Biochemist: The target is a histidine kinase from Bacteroidota, possibly just one domain of it, with this sequence: MKRIPISNFLEKSQLFYTIIIGLDGTYMYVSPSYDQNFGANKGSLNGQNFSVTLHPDDIAICEEIGTLCLTHPEKSFPFTLRKLDGKGGYVITKWEIQALPDDQGKPVGIFCVGFNITTYMDTQEKLDQAASELDDISYMQSHGVRKPLANIMGLADLLNEAEDPAHYKRIILMLQQSAAELDDIIKEISNKRI

The starting design is a 79-residue minibinder: SDEEEADRELFALLRSLLRDRSRDPPDPAAAIPNIRALIAFIREIVASDELTEDERLDLFEHVLDAMERSIDIIRRSAR

Co-folded model of the target and the binder:
């Protein structure tokens, strides 16, 4: 099998996982971040069955979705899986998958891109309680996030026009500030209840 | 080339992931974690030396669209 080209962005990403599963259900490729989070040792997942990283209750549905993916090679499929965290628990991961064709269009595996959503689910019980109390401030919540989102969109347009490295870096810093402002708003909503 | 086609397919799959194509009823409790994940994605996309300007702007557009959908879920659930 030829070397499968993976984008340098995705290979280096700390947040996005990229994997390729062969038709026999084994790992053909895992990105470094996936390997670091779910492998016992560097490279140890290669050749192992996909199930070694899954919560046992999710194996059957993963097999069903994989079969659906291979029988509809022109479509991609979303799904959510519990991955074992190595500490007796699990993390929740979200995925999009699509069949990997050979030169003649015949499926030889499955491309998967995903990420760990559990990292962002702190204070879930606090958020549920806050949501029940927020009927009267829900407009302010939506309004409060609109401004930093609009700023991010406008700064993205300016990146397209940036002509020199110093200007580009200034726009990036302003984007980072607007993203931090948005994150602070989300944290404030999560932390209203103690 | 084969590498360019593979890159396009892989970025298309990434864009689909960002769109969060759940078929289940929207879950307001998941909307905040999704937004926080998307903020982290913005930081990585901004900082990357591995994206062209076109790829960076395309990913931004999809991230912001996904944020707007998550915000809308929160608004509807709080009504």
């Amino acid at each position: 099998m030829k070397r499968i080209p993976i984008s340098n962005f995705l290979e280096k990403s700390q947040l996005f996982y990229t994997i390729i599963i062969g038709l026999d259900g084994t790992y053909m490729y895992v990105s470094p971040s996936y390997d670091q989070n779910f492998g016992a040792n560097k490279g140890s997942l290669n050749g192992q069955n996909f199930s070694v990283t899954l919560h046992p209750d999710d194996i059957a549905i993963c097999e069903e979705i994989g079969t659906l993916c291979l029988t509809h090679p022109e479509k991609s499929f979303p799904f959510t899986l519990r991955k074992l965290d190595g500490k007796g628990g699990y993390v929740i991961t979200k995925w999009e998958i699509q069949a990997l064709p050979d030169d003649q269009g015949k499926p030889v595996g499955i491309f998967c891109v995903g990420f760990n959503i559990t990292t962002y689910m702190d204070t879930q019980e606090k958020l549920d309680q806050a949501a029940s109390e927020l009927d009267d401030i829900s407009y302010m919540q939506s309004h409060g996030v609109r401004k930093p989102l609009a700023n991010i969109m406008g700064l993205a347009d300016l990146l397209n026009e940036a002509e020199d490295p110093a200007h580009y870096k200034r726009i990036i810093l302003m984007l980072q500030q607007s993203a931090a402002e948005l994150d602070d708003i989300i944290k404030e909503i999560s932390n209203k209840r103690i | 080339s084969d590498e360019e086609e593979a890159d396009r397919e892989l970025f298309a799959l990434l864009r689909s992931l960002l769109r969060d194509r759940s078929r289940d009823p929207p879950d307001p409790a998941a909307a905040i974690p999704n937004i926080r994940a998307l903020i982290a994605f913005i930081r990585e996309i901004v900082a990357s030396d591995e994206l062209t300007e076109d790829e960076r702007l395309d990913l931004f557009e999809h991230v912001l669209d996904a944020m707007e959908r998550s915000i809308d879920i929160i608004r509807r659930s709080a009504r």

How does it sit?

Structural biologist: Every structure and binding effect here is a computed prediction, with no measurement behind it. The binder has three helices. The first lays Leu13 and Leu17 across the target's strands, around Glu96 and Val113. The second reaches target Phe16 with Phe41, and target Leu182 and Ile186 with Ile39. The loop after it meets target Phe9 and Lys12, and the third helix lies along the target's helical surface from Leu149 to Asn160.

Biochemist: What happens when the binder takes Glu9→Ile, Asn34→Phe, Ile39→Asn and Glu50→Asp?

Structural biologist: Predicted affinity increases, and this becomes the working design. Ile9 nestles against target Gln98, Pro101 and Phe111, where glutamate only grazed Phe111. Phe34 trades a hydrogen bond to target Lys94 for contact with the rings of Phe115 and Tyr120. Asn39 hydrogen-bonds to the backbone of target Ala179, while Asp50 keeps the salt bridge to target Lys12 but loses a hydrogen bond to Asn8. Better nonpolar coverage plausibly helps, though no single mutation can be credited.

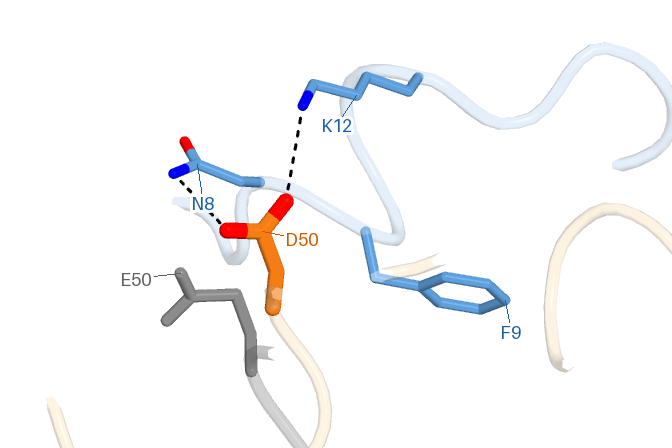
Binder Glu50→Asp near target Asn8, Phe9 and Lys12, with the old side chain gray, the new one orange and target residues blue. Each close-up shows one of several predicted models, with close polar atoms joined by dashes; the discussion ignores those that don't recur across predictions.

Biochemist: What does Pro33→Asp do?

Structural biologist: It is predicted to weaken binding. In the working design's pose, neither residue keeps a lasting contact with the target, so the contacts don't explain the loss.

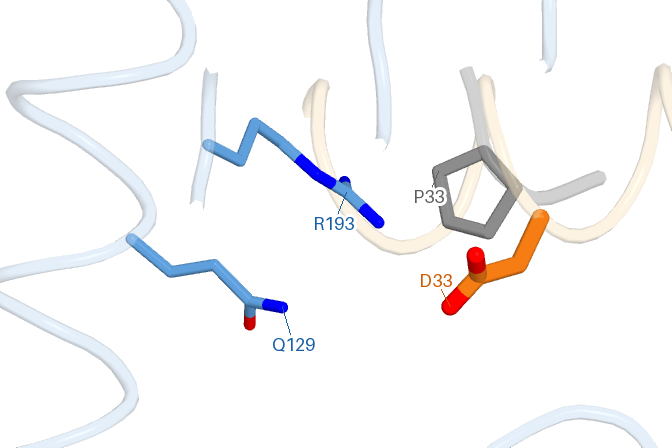
Pro33→Asp, with target Gln129 and Arg193.

Biochemist: And Leu13→Ile, Phe41→Met, Glu44→Lys and Phe60→Tyr together?

Structural biologist: Predicted affinity decreases sharply, and the binder cannot be placed reliably. Leu13 had covered the target's strands, Phe41 touched target Phe9, Leu15 and Phe16, and Phe60 met target Leu159 and Leu175. Glu44 hydrogen-bonded to target Ser13 and the Gln14 backbone. Reshaping nonpolar contacts or reversing that charge could each be costly.

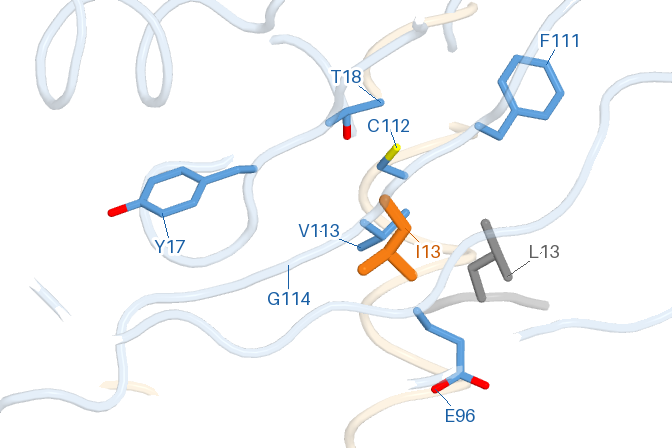
Leu13→Ile overlaid on the earlier design's pose, with target Glu96, Phe111 and Val113.

Biochemist: How about Asp7→Ile, Ser16→His, Arg43→His and Glu44→Gln?

Structural biologist: That variant is expected to be a much weaker binder, with no dependable pose. Asp7 had hydrogen-bonded to the backbone of target Ser7, which an isoleucine side chain cannot do. Ser16 rested on target Glu96, Arg43 skimmed target Ala179 and Asp183, and Glu44 made the bonds just described. Lost polar contacts may contribute, but the mutations can't be separated.

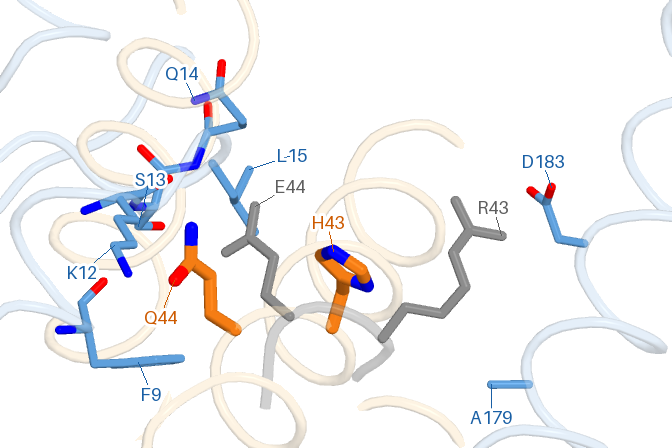
Glu44→Gln and Arg43→His overlaid on the earlier design's pose, with target Ser13, Gln14, Ala179 and Asp183.

Biochemist: What comes of Arg21→Gln, Asp27→Arg, Ile32→Leu and Ile71→Ala?

Structural biologist: The set is predicted to strengthen binding and is carried forward. Positions 21 and 27 had been unengaged in the working design. Now Gln21 lies against target Phe115, and Arg27 touches target Gln124 and forms a salt bridge with Asp128. Leu32 reaches target Gln141 and Ile189 in place of Met140, while the small Ala71 nearly loses target Leu149. The new contacts may outweigh that loss.

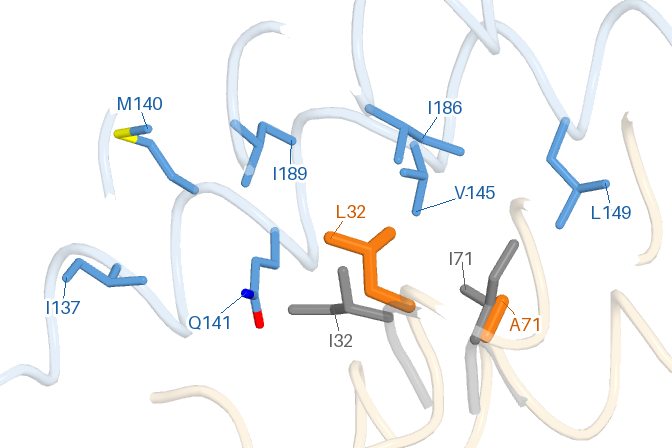
Ile32→Leu and Ile71→Ala, with target Met140, Gln141, Leu149 and Ile189.

Biochemist: What about Ser48→Leu alone?

Structural biologist: Predicted affinity decreases greatly. Both residues touch target Phe9, but the first helix rearranges its contacts, with binder Leu10 losing target Ile6 and Leu10. I infer that extra bulk in this loop disturbs the fit along the target's N-terminal segment.

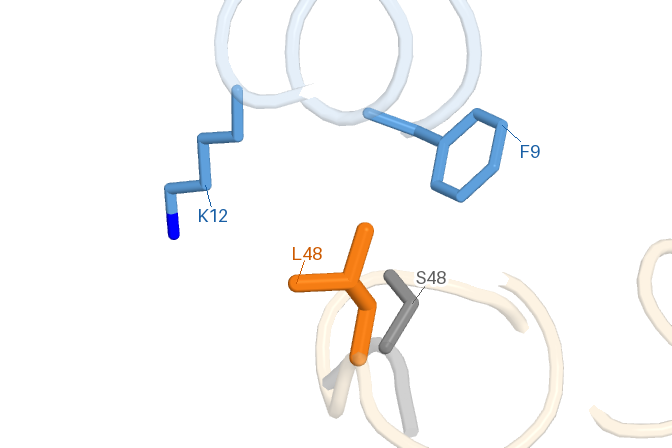
Ser48→Leu, with target Phe9 and Lys12.

Biochemist: Suppose it takes Ala30→Ile, Ile35→Pro, Asp50→Ala and Arg79→Val?

Structural biologist: These are predicted to weaken binding severely, leaving the pose uncertain. Ala30 had sat against target Tyr120, while Ile35 and Arg79 only brushed target Ile186 and Tyr139, respectively. Alanine cannot replace Asp50's salt bridge to target Lys12, and proline tends to disrupt helices, so either is a suspect.

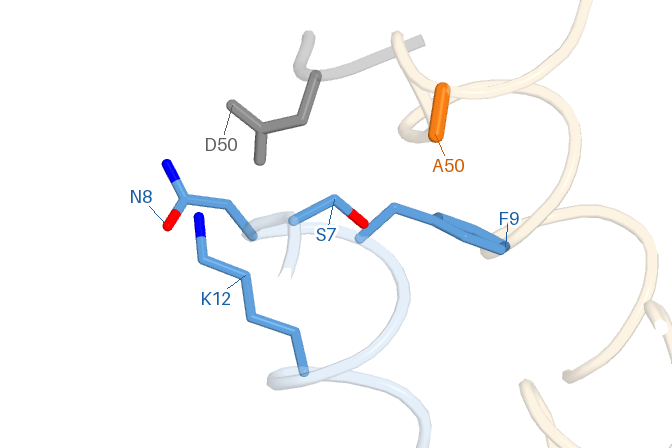
Asp50→Ala overlaid on the earlier design's pose, with target Asn8, Phe9 and Lys12.

Biochemist: And Ser16→Tyr, Gln21→Lys, Phe41→Leu and Asp50→Ala?

Structural biologist: The result is expected to be a far weaker binder, again without a trustworthy placement. Tyrosine adds bulk where serine met target Glu96, lysine brings charge where glutamine met target Phe115, and leucine removes the ring beside target Phe9 and Phe16. Asp50's carboxylate goes again too, though its share of the loss is unknown.

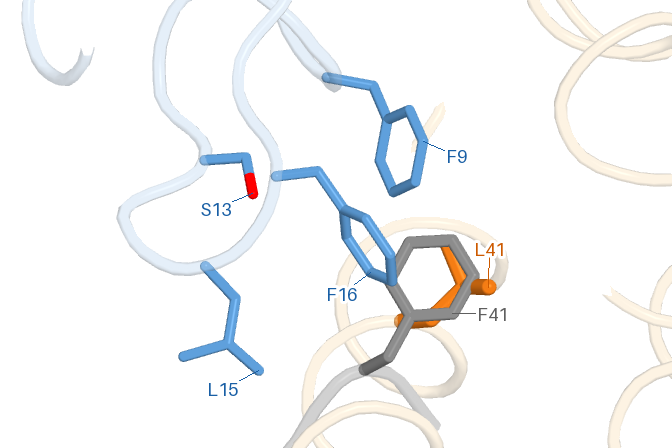
Phe41→Leu, with target Phe9, Ser13, Leu15 and Phe16.

Biochemist: How does the round with Ile42→Leu go?

Structural biologist: Predicted affinity decreases. Isoleucine made glancing contact with target Ala179, whereas leucine leans on target Ile152, and binder Ala37 loses target Tyr120. Other contacts are gained, so the cause is unclear.

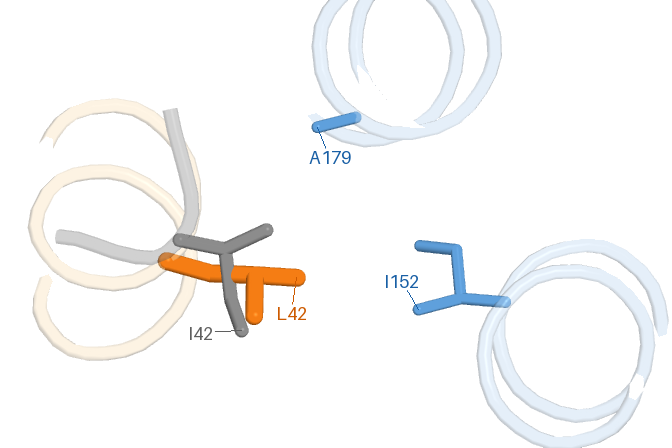
Ile42→Leu, with target Ile152 and Ala179.

Biochemist: What does Ser48→Glu give?

Structural biologist: It is expected to be a weaker binder. Glutamate keeps target Phe9 and adds a salt bridge to Lys12, but binder Asp50 loses contact with target Asn8, and binder Pro33 and Ala37 lose target Tyr120. As with leucine, a larger side chain here seems to cost contacts elsewhere.

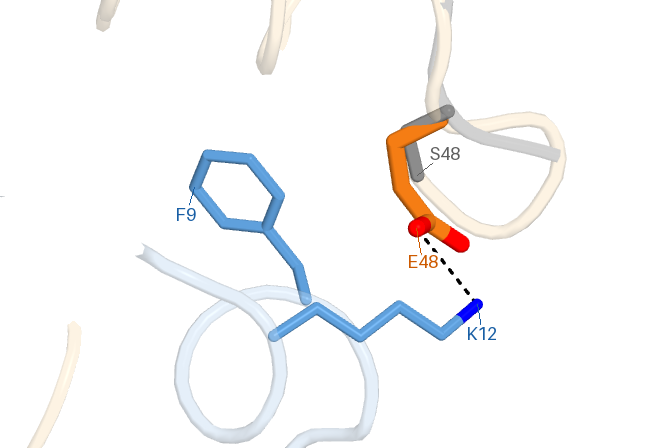
Ser48→Glu, with target Phe9 and Lys12.

Biochemist: And Leu57→His?

Structural biologist: That mutation is predicted to weaken binding. Leucine touches target Leu159 and Asn160. Histidine hydrogen-bonds to Asn160 but gives up Leu159, which suggests the nonpolar contact is worth more than the new bond.

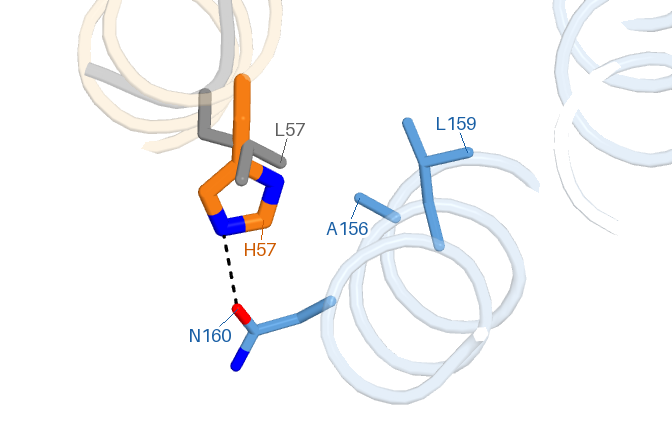
Leu57→His, with target Ala156, Leu159 and Asn160.

Biochemist: What about Glu68→Asp?

Structural biologist: This is expected to be a stronger binder, and it becomes the working design. Both acids rest against target Met153. Aspartate is one carbon shorter, but the contacts don't reveal why that helps.

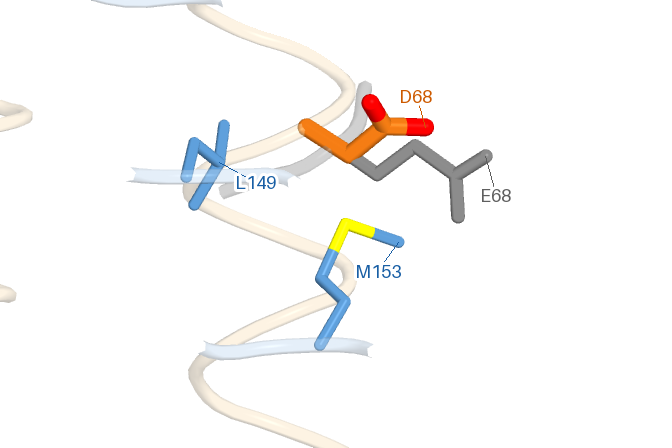
Glu68→Asp, with target Leu149 and Met153.

Biochemist: How do Ile9→Arg, Ser16→Arg, Asn39→Ile and Asp68→Gly fare?

Structural biologist: Predicted affinity decreases steeply, and the binder shifts. Arg9 keeps target Phe111 and touches Pro101, but leaves Gln98 and Leu100. Ile39 loses the backbone bond to target Ala179, and Gly68 loses target Met153. Arg16 gains hydrogen bonds to target Ser76 and Gln98, apparently too little to compensate.

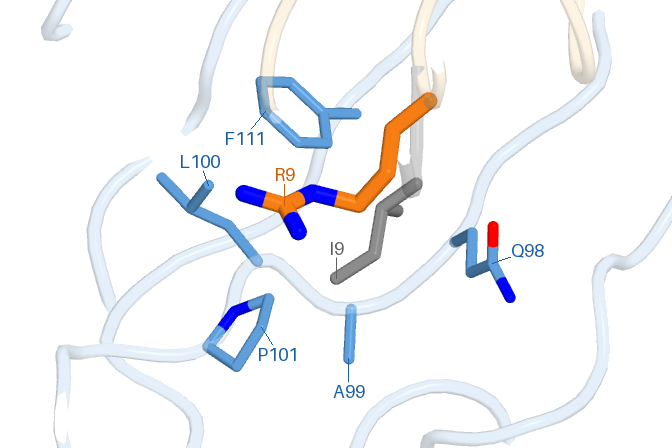
Ile9→Arg, with target Gln98, Leu100, Pro101 and Phe111.

Biochemist: What happens with Glu61→Gln?

Structural biologist: Removing that charge is predicted to weaken binding. Neither side chain engages the target consistently, and although binder Ile9 picks up target Pro101, nothing in the contacts accounts for the decline.

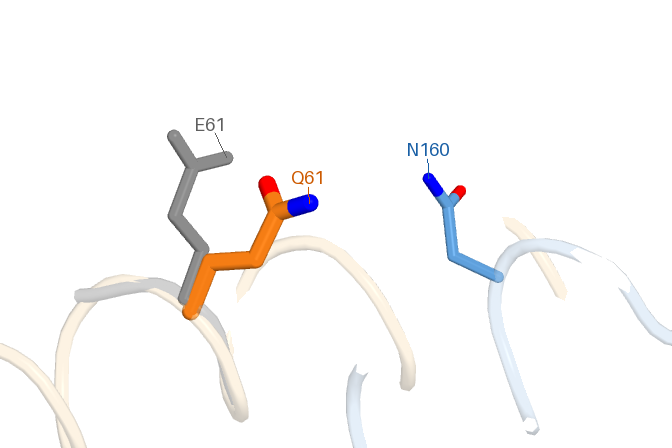
Glu61→Gln, with target Asn160.

Biochemist: And Glu3→Asp, Arg36→Gly, Glu44→Gln and Leu57→Thr?

Structural biologist: Together they make what is expected to be a weaker binder. Asp3 keeps target Pro5, but Gly36 gives up arginine's salt bridge to target Asp183 and most of its contact with Ile186. Gln44 loses the hydrogen bonds to target Ser13 and Gln14, and Thr57, like histidine earlier, loses target Leu159. Any of these losses could contribute.

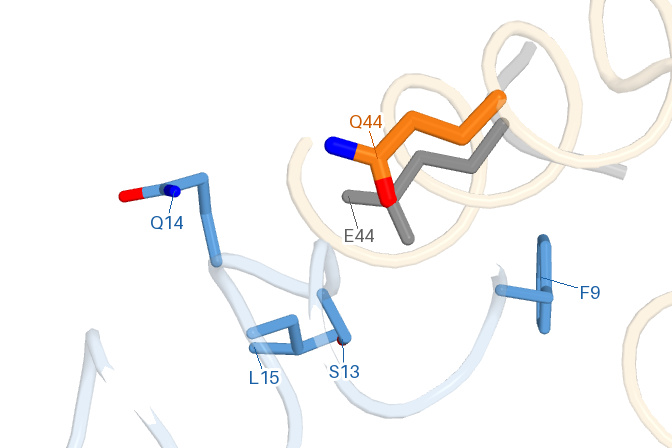
Glu44→Gln, with target Phe9, Ser13, Gln14 and Leu15.

Biochemist: What does Asp2→Thr do?

Structural biologist: Predicted affinity is essentially unchanged, so the working design stays. Threonine removes a negative charge near target Asp103 and only grazes that residue, while binder Leu10 loses target Ile6. The repulsion may be minor, or its relief may be offset.

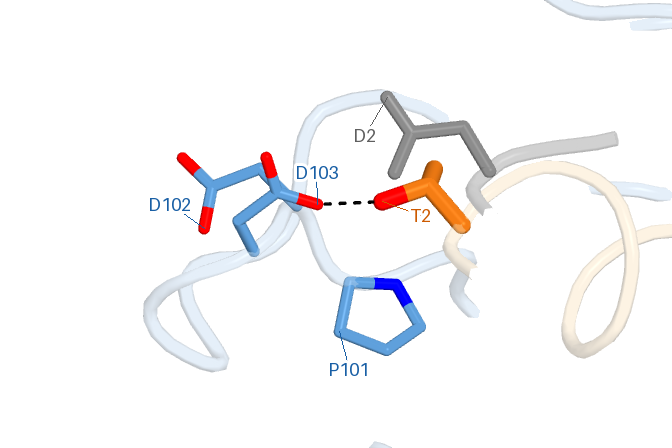
Asp2→Thr, with target Pro101, Asp102 and Asp103.

Biochemist: What about restoring starting residues with Gln21→Arg, Leu32→Ile, Phe34→Asn and Asn39→Ile?

Structural biologist: That is predicted to weaken binding greatly, and the pose moves. Arg21 leaves target Phe115 for hydrogen bonds to Ser76 and a salt bridge to Glu96. Asn34 loses target Phe115 and Tyr120, Ile32 loses target Gln141 and Ile189, and Ile39 lacks the backbone bond to target Ala179. As a group, the displaced residues seem to seat the binder better than the new polar contacts do.

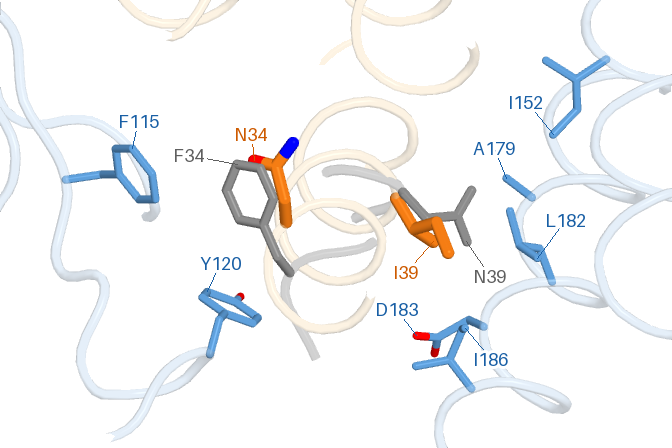
Asn39→Ile and Phe34→Asn, with target Phe115, Tyr120, Ala179 and Leu182.

Biochemist: And Glu3→Tyr, Pro28→Tyr, Ser48→Asp and Arg56→Trp?

Structural biologist: Predicted affinity decreases drastically, and no convincing pose emerges. Glu3 had touched target Pro5, Pro28 had no lasting partner, Ser48 met target Phe9, and Arg56 hydrogen-bonded to target Tyr168. Bulky rings may be hard to accommodate, and replacing Ser48 has already proved costly, but the blame can't be divided.

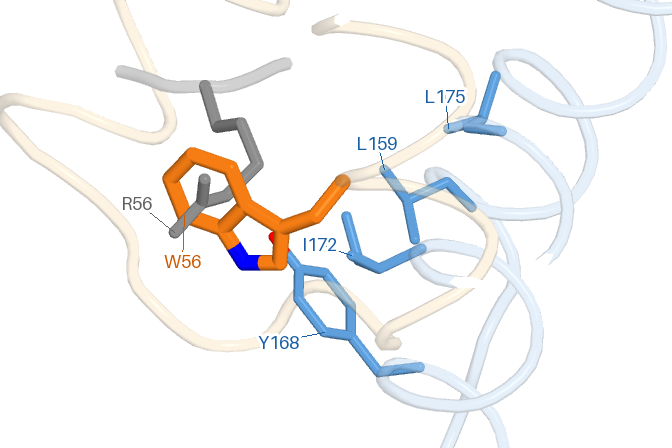
Arg56→Trp overlaid on the earlier design's pose, with target Leu159, Tyr168, Ile172 and Leu175.

Biochemist: Which design is best overall?

Structural biologist: The one from the Glu68→Asp round, which also carries Glu9→Ile, Arg21→Gln, Asp27→Arg, Ile32→Leu, Asn34→Phe, Ile39→Asn, Glu50→Asp and Ile71→Ala. It is expected to be a much stronger binder than the start, and its interface is modelled with confidence, although Arg27's salt bridge does not persist there. Its sequence is: SDEEEADRILFALLRSLLRDQSRDPPRPAAALPFIRALNAFIREIVASDDLTEDERLDLFEHVLDAMDRSADIIRRSAR

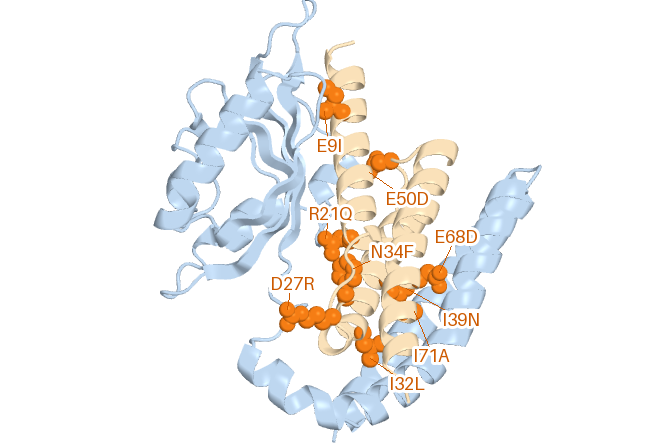
The whole final complex, with the target pale blue, the binder pale orange and side chains that differ from the start as orange spheres.

Biochemist: So what does this target want from a binder?

Structural biologist: The predictions favor broad nonpolar coverage. Binder Ile9, Leu10, Leu13 and Leu17 cover the target's strands, Phe34 meets target Phe115 and Tyr120, and Phe41 meets target Phe9 and Phe16. Binder Leu32 reaches target Ile186 and Ile189, while Leu57, Phe60 and Leu64 line the target's helical surface around Met153 and Leu159.

The favored polar partners are Asn39 for the backbone of target Ala179, Glu44 for target Ser13 and Gln14, Asp50 for target Lys12, and Arg36 for target Asp183. Support for these, as for most of the nonpolar residues, comes from modelled contacts or grouped mutations.

Single mutations give firmer guidance, favoring a small serine at binder position 48, leucine at 57, isoleucine at 42 and aspartate at 68. Pro33 and Glu61 are also preferred, for reasons that remain unclear. The predictions argue against adding bulk beside target Phe9, and against gaining a hydrogen bond or salt bridge at the cost of existing nonpolar contact.